Researcher: The target is the quinol monooxygenase YgiN from Actinomycetospora, possibly a single domain of it: MATAVETTFHGITLTEYDDLLRRLEFRPGGASEPGCLFHFATPTEDGFRGIDVWESTEAFDRFVRERLGPVLEHLGIASPEVRVTEVHNYLIASPDRRGGPVR

The starting nanobody is: QVQLQESGGGLVEAGGSLRLSCLGSGLPFTVYDMGWFRQAPGKEREFVASIKGLVRGTNYADSVKGRFTISRDNAKNTVYLQMSSLKPEDTAVYYCAGGLVGQPTVWGQGTQVTVSS

Backbone model:
Amino acid sequence: MATAVETTFHGITLTEYDDLLRRLEFRPGGASEPGCLFHFATPTEDGFRGIDVWESTEAFDRFVRERLGPVLEHLGIASPEVRVTEVHNYLIASPDRRGGPVR
Amino acid sequence: QVQLQESGGGLVEAGGSLRLSCLGSGLPFTVYDMGWFRQAPGKEREFVASIKGLVRGTNYADSVKGRFTISRDNAKNTVYLQMSSLKPEDTAVYYCAGGLVGQPTVWGQGTQVTVSS
């Protein structure tokens, strides 16, 4: 069952967030993380919020256990607030079929 | 459905040791902060120990520091409470609990620990 995840990071800078993504090997327009279907992030007043769709709760849990948790600890980044909900459905608009990420 | 299931409770002599386990199912276990609480008859439930999910961190009630150790195995969706140097005052029903932020939102059914003199 697909899982929606919201992560809210407080007190981090754009540079710290970009360093986190680099260490996780997340790349704009293409995720290298198995089971991550969709990711975007937006700035907040004091940090960043990530929005994810994962193919399953198990895929998200494995990512957290094996990748995200260790990297946060290494970088000294405080644990984000996490909200996890079931995905009922989703629709992805396709305004252009030339491939690659849409900016 | 999200569930927590405790095991490992029982009767033990004072000074003895016991290990409680709590198996989580139906949740992304690694992001949950997990903990143990206990309730003796006629008393209010009290905090015993907690362990963070995403980053390292444990916390203990003063009454159990140095005697109890909380740990977790995220690959097995399990949190443990190793209890040593048990005292009759430790007699209680022990509950596993978990949550994402703040107060626990998921509770187990409890396991009885009885410490005899």

Modeller: Every structure and outcome here comes from a computed prediction, with nothing measured in a lab.

Researcher: Numbering sequentially along each chain, the first candidate makes two replacements in the binder, V31L in CDR1 and L100M in CDR3. How does it fare?

Modeller: It ranks lower than the starting design, which remains the parent. Binder V31 rests against F60 and V64 on a target helix, while L100 only grazes target V82 on a strand. The candidate has no reliable predicted placement, so its contacts are unknown. Leucine may be too long for the space valine fills, but the two replacements cannot be separated.

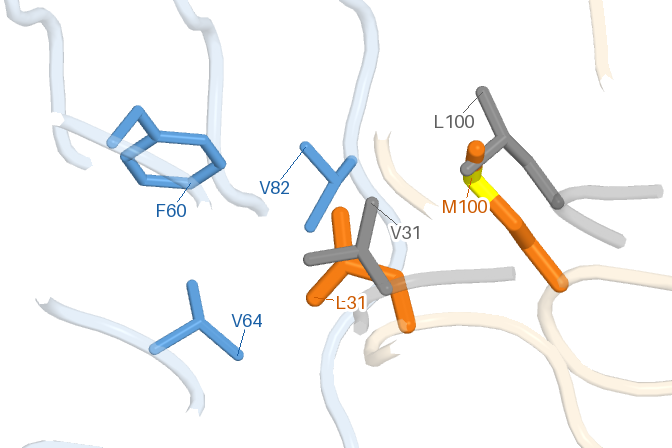
V31L and L100M near target F60, V64 and V82, with old side chains in gray, new ones in orange and target residues in blue. Dashes in these pictures mark polar contacts in a single prediction; only those that persist from model to model count as bonds in the text.

Researcher: What about L27Y, in CDR1?

Modeller: That ranks lower too and is dropped. The binder's leucine just brushes target T57, and with tyrosine there the complex cannot be modelled with confidence. So slight an original contact does little to explain the drop.

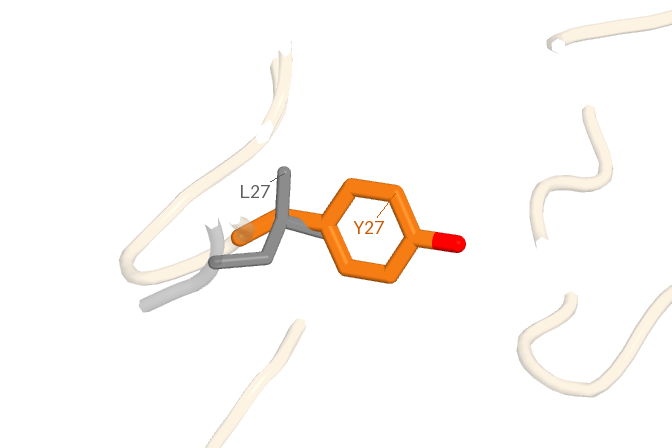
L27Y laid onto the parent's pose, with no target residue close enough to draw.

Researcher: And T30A, in the same loop?

Modeller: The parent stays, as alanine ranks lower. Binder T30 hydrogen bonds to target D61 through both backbone and side chain, and lies against V64 and R65. Alanine has no hydroxyl to offer the aspartate and less surface for its neighbours, which plausibly explains why the candidate finds no dependable position.

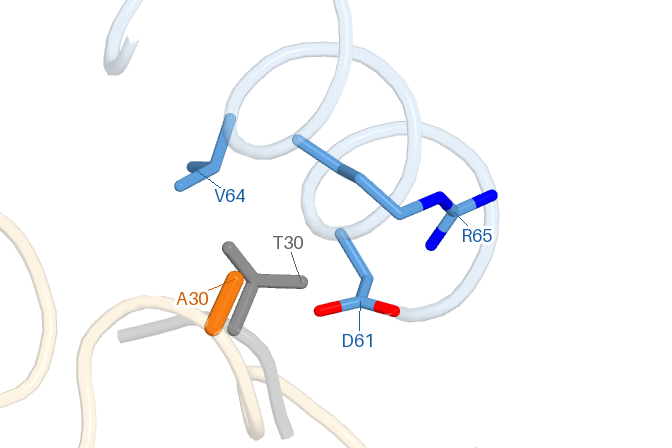
T30A beside target D61, V64 and R65.

Researcher: What does G99S do in CDR3?

Modeller: It ranks higher and becomes the parent. Neither glycine nor serine keeps a consistent contact with the target, but binder Q103 gains a hydrogen bond to the backbone of target V84. Serine allows fewer backbone shapes than glycine, so it may help hold CDR3 where it can reach that strand.

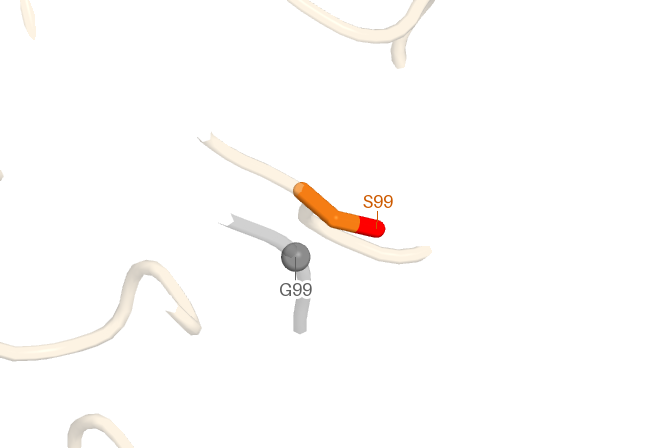
G99S, with no target residue near enough to be shown.

Researcher: Next, L27Y is combined with L54F in CDR2.

Modeller: The pair ranks higher, and both are carried forward. In the parent, binder L54 touches only target P80. Phenylalanine reaches V64, L68, L72, S79, P80 and V82, a largely hydrophobic patch between helix and strand that suits a broad nonpolar ring. Binder 27 goes from no lasting contact to laying its tyrosine along target T57, E58 and D61. Binder V55 also picks up target L72, and P28 shifts from target F60 and V84 to D61. Since L27Y alone ranks lower on the earlier parent, F54 is the likelier driver, though no candidate isolates it.

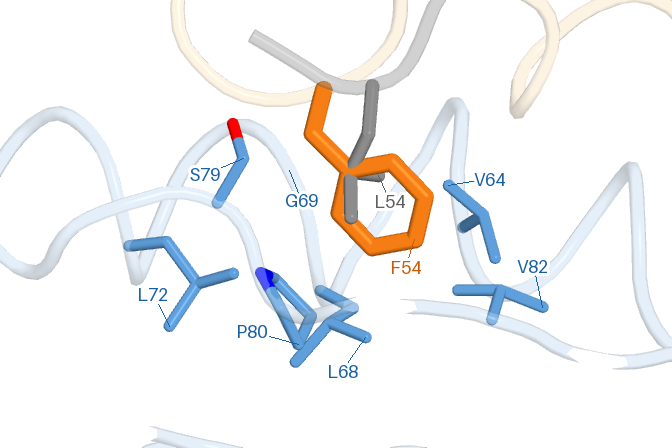
L54F among target V64, L68, G69, L72, S79, P80 and V82.

Researcher: How about F29Y in CDR1 with G102S in CDR3?

Modeller: This candidate ranks lower and is set aside. Binder 29 bonds to target D61 through its backbone with either ring, so the added hydroxyl brings no new contact. S102 leans on target R83 and hydrogen bonds to it, where glycine hardly reaches. Elsewhere, though, binder P28 loses target D61 and framework N74 loses target R65. Those losses along the helix may outweigh the new bond.

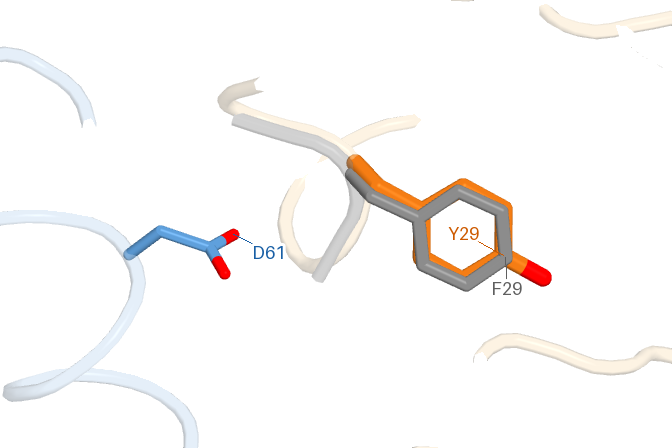
F29Y next to target D61.

Researcher: What happens with T30S?

Modeller: Serine ranks lower, so threonine stays. The hydrogen bonds to target D61 and the contact with V64 survive, but the contact with R65 disappears. Serine is threonine without its methyl group, and that small loss of surface may matter on this parent.

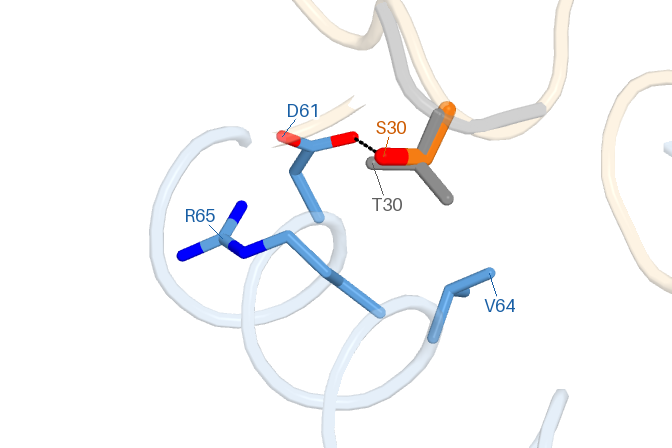
T30S with target D61, V64 and R65.

Researcher: And T30I together with F54L?

Modeller: Far lower, and neither is kept. The prediction no longer settles on a trustworthy complex. Isoleucine has threonine's branched shape but no hydroxyl for target D61, while leucine gives up the ring that spans the patch around target L68 and V82. Either loss could be responsible, or both.

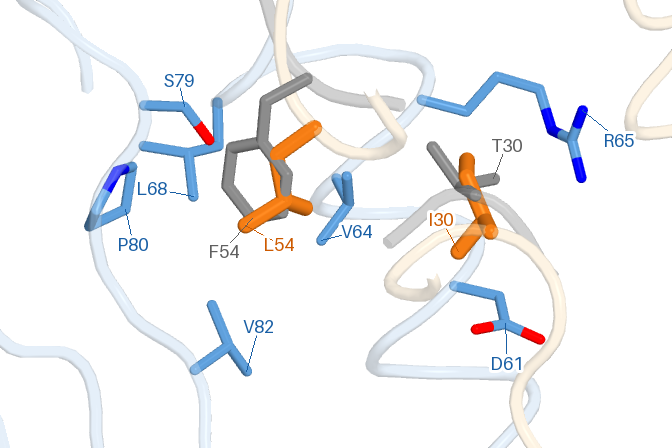
F54L and T30I with target D61, V64, R65, L68, S79, P80 and V82.

Researcher: The next candidate pairs P28N in CDR1 with G102D in CDR3.

Modeller: It also ranks far lower and is discarded. In the parent, binder P28 sits against target D61 and G102 skims R83. An aspartate might seem a natural partner for that arginine, but the candidate's placement is too uncertain to show any such pairing. Proline and glycine both have unusual backbone preferences, so replacing them may reshape the loops.

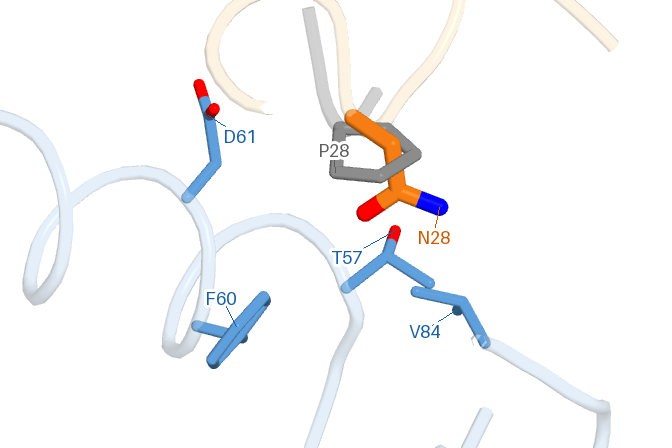
P28N near target T57, F60, D61 and V84.

Researcher: What if T30S comes with V101N in CDR3?

Modeller: The combination ranks lower, leaving the parent unchanged. Binder S30 again holds target D61 and V64 and lets go of R65. Binder V101 has only glancing contact with target E81, V82 and R83, whereas asparagine settles against E81 and V82 and hydrogen bonds to the V82 backbone. Binder P28 also regains target F60. These gains do not lift the candidate above its parent.

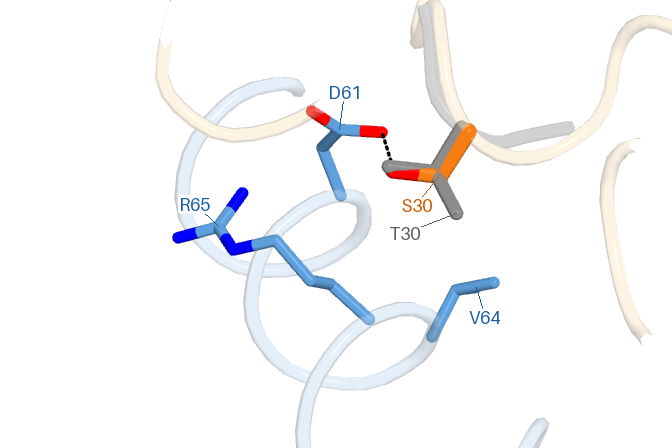
T30S alongside target D61, V64 and R65.

Researcher: How do Y27K and K52S, in CDR1 and CDR2, compare with the parent?

Modeller: Together they rank lower and go no further. Binder K27 covers target T57, E58 and D61 as tyrosine does, and forms a salt bridge with D61. It also brings a positive charge close to target R65, which may offset that attraction. Binder 52 loses a faint touch on target S79, while P28 gains target V84 and V101 gains target R83. The repulsion is a plausible cost, but K52S could contribute too.

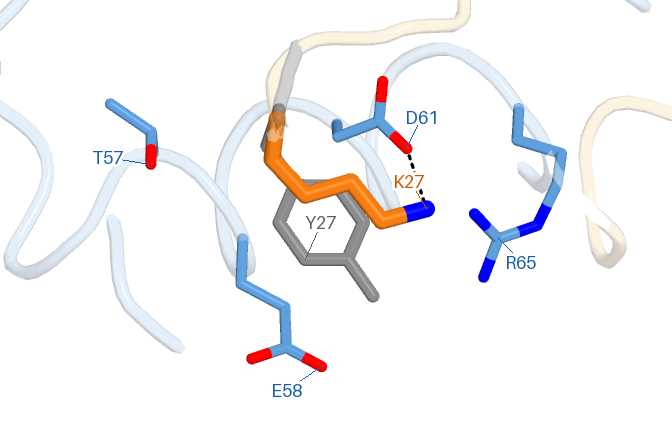
Y27K with target T57, E58, D61 and R65.

Researcher: And V101N by itself?

Modeller: Alone it ranks far lower, so the parent keeps valine. Asparagine again turns a light touch on the target strand into firmer contact with E81 and V82, including the hydrogen bond to the V82 backbone. The contacts do not account for the fall, and they show that an added hydrogen bond is no guarantee of a higher rank.

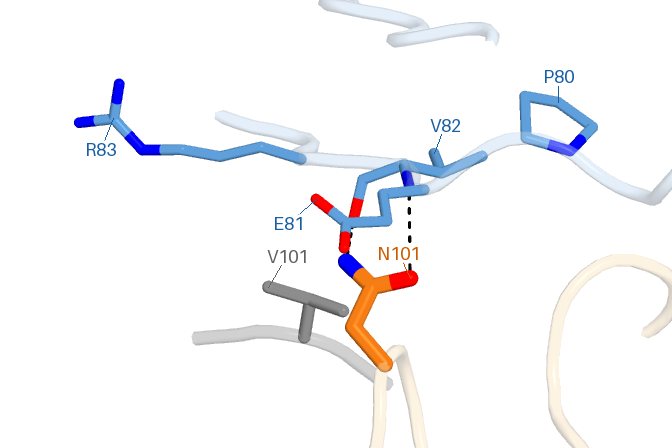
V101N beside target P80, E81, V82 and R83.

Researcher: What does P28S do on its own?

Modeller: It ranks far lower and is not retained. The binder's proline lies against target D61, and with serine no convincing complex emerges. This single replacement shows that the position matters. My inference is that proline's ring both fixes the bend of CDR1 and gives a compact nonpolar surface for the helix, and serine supplies neither.

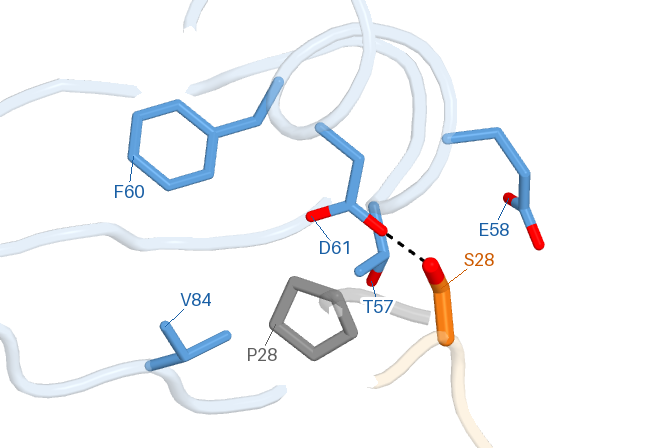
P28S near target T57, E58, F60, D61 and V84.

Researcher: Then there is P28D with G102P.

Modeller: The parent stands, with this candidate ranking far lower and its position unresolved. Aspartate removes the proline and would put a negative charge near target D61. At binder 102, which lightly touches target R83, proline would sharply restrict a flexible backbone. Losing P28 could be enough, given P28S, so this says little about G102P.

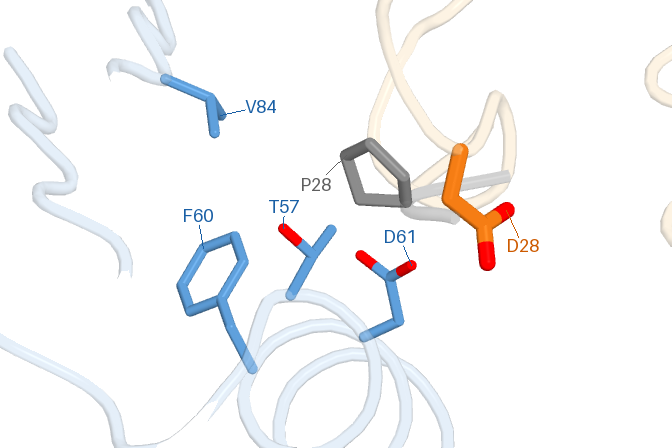
P28D near target T57, F60, D61 and V84.

Researcher: What about R56P, in CDR2?

Modeller: Proline ranks higher and gives us a new parent. Binder R56 lies against target E73, though the salt bridge they form in the starting design is absent from the parent. Proline has no regular contact with the target, yet binder G53 gains a backbone hydrogen bond to target S79. Stiffening CDR2 may line up its backbone with that target loop, which could be worth more than a long, mobile arginine.

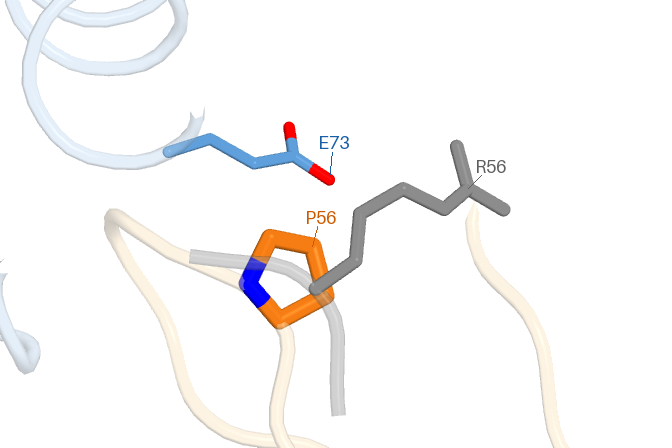
R56P with target E73.

Researcher: And F29Y with Q103L in CDR3?

Modeller: That pair ranks far lower and is left behind. In the parent, binder F29 makes its backbone bond to target D61 and Q103 is just within reach of V84. The candidate cannot be placed reliably. Leucine lacks glutamine's hydrogen-bonding amide, but F29Y appears in an earlier lower-ranked pair too, so either replacement could be at fault.

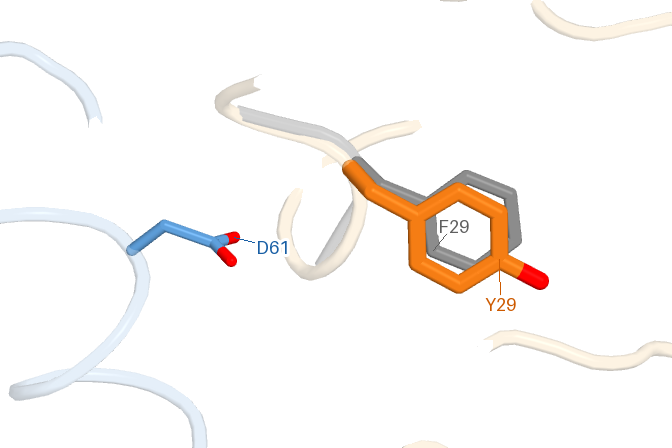
F29Y beside target D61.

Researcher: Now G57N, in the binder's CDR2, comes with V101N.

Modeller: This ranks higher, and both replacements pass into the parent. Binder 57 has no persistent contact with the target before or after. Binder 101 trades valine's slight touch on target V82 and R83 for asparagine's contact with E81, a reasonable neighbour for a polar side chain. V101N alone ranks far lower on the parent without P56, so its effect may depend on P56 or N57, or G57N may supply the gain. The contacts do not decide it.

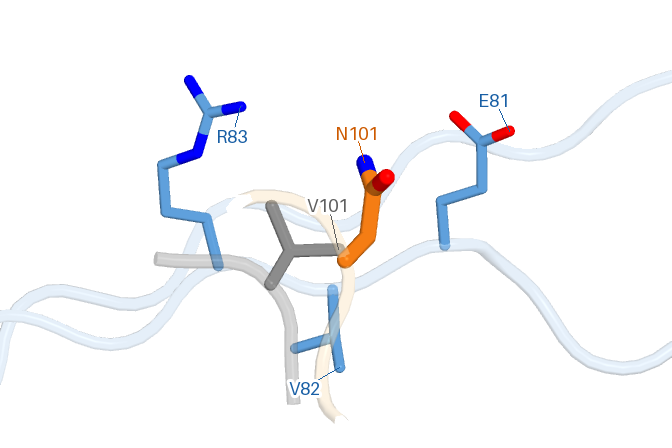
V101N with target E81, V82 and R83.

Researcher: How does T30S fare on this parent?

Modeller: It ranks about level, and threonine is retained. Here serine keeps the hydrogen bonds to target D61 and the contacts with both V64 and R65. That fits the earlier serine candidates, which lose R65 and rank lower. The hydroxyl seems to be the main requirement, with the methyl helping in some settings.

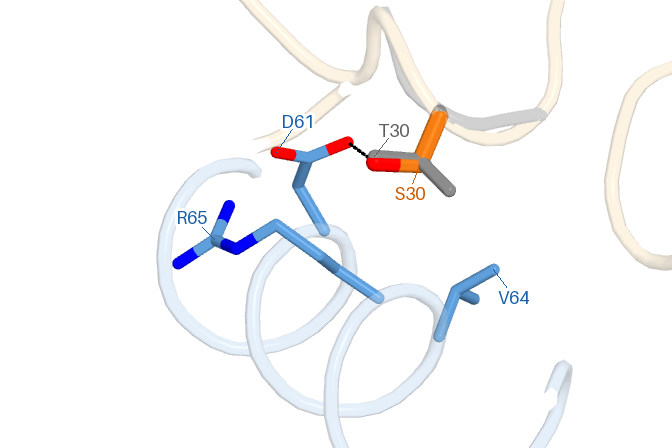
T30S against target D61, V64 and R65.

Researcher: What about T30E with V31Y?

Modeller: They rank far lower, with no credible placement, and the parent holds. Glutamate would replace the hydroxyl that bonds to target D61 with a like charge. Tyrosine would need much more room than binder V31 occupies against target F60, V64 and V82. Both are plausible problems, and their shares are unknown.

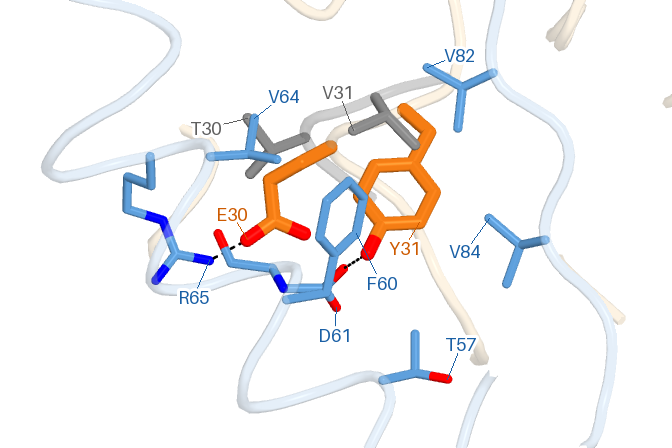
V31Y and T30E with target T57, F60, D61, V64, R65, V82 and V84.

Researcher: Which design comes out best overall?

Modeller: The current parent, carrying L27Y, L54F, R56P, G57N, G99S and V101N. It ranks far higher than the start and has a confidently predicted interface, although whether it really binds is unknown. Its sequence is: QVQLQESGGGLVEAGGSLRLSCLGSGYPFTVYDMGWFRQAPGKEREFVASIKGFVPNTNYADSVKGRFTISRDNAKNTVYLQMSSLKPEDTAVYYCAGSLNGQPTVWGQGTQVTVSS

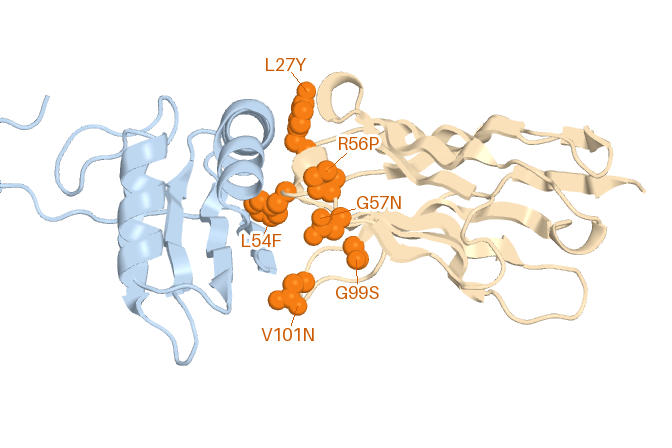
The whole final complex, with the target pale blue, the binder pale orange and side chains that differ from the start as orange spheres.

Researcher: So what does this target want from a binder?

Modeller: Along the target helix, the predictions favor a CDR1 that hydrogen bonds to D61, through the backbone at binder 29 and 30 and a small hydroxyl side chain at 30, with threonine the safer choice. They favor proline at 28 and a compact valine at 31, both against target F60. Tyrosine at 27 lies along target T57, E58 and D61, though it only ranks higher in company with F54.

The hydrophobic patch formed by target V64, L68, L72, P80 and V82 appears to want an aromatic ring at binder 54, with V55 beside it and the CDR2 backbone bonding to target S79. CDR3 meets the strand more lightly, with L100 on target V82, N101 on E81 and Q103 bonding to the V84 backbone. Proline at binder 56 and serine at 99 are favored without steady contacts of their own, probably because they shape their loops.

The predictions argue against replacing P28 or removing the hydroxyl at 30. More tentatively, since these come only in pairs, they discourage enlarging V31, shrinking F54, tyrosine at 29, and placing a like charge beside target D61 or R65. A new hydrogen bond or salt bridge is not enough by itself, and each replacement needs judging on the parent that will carry it.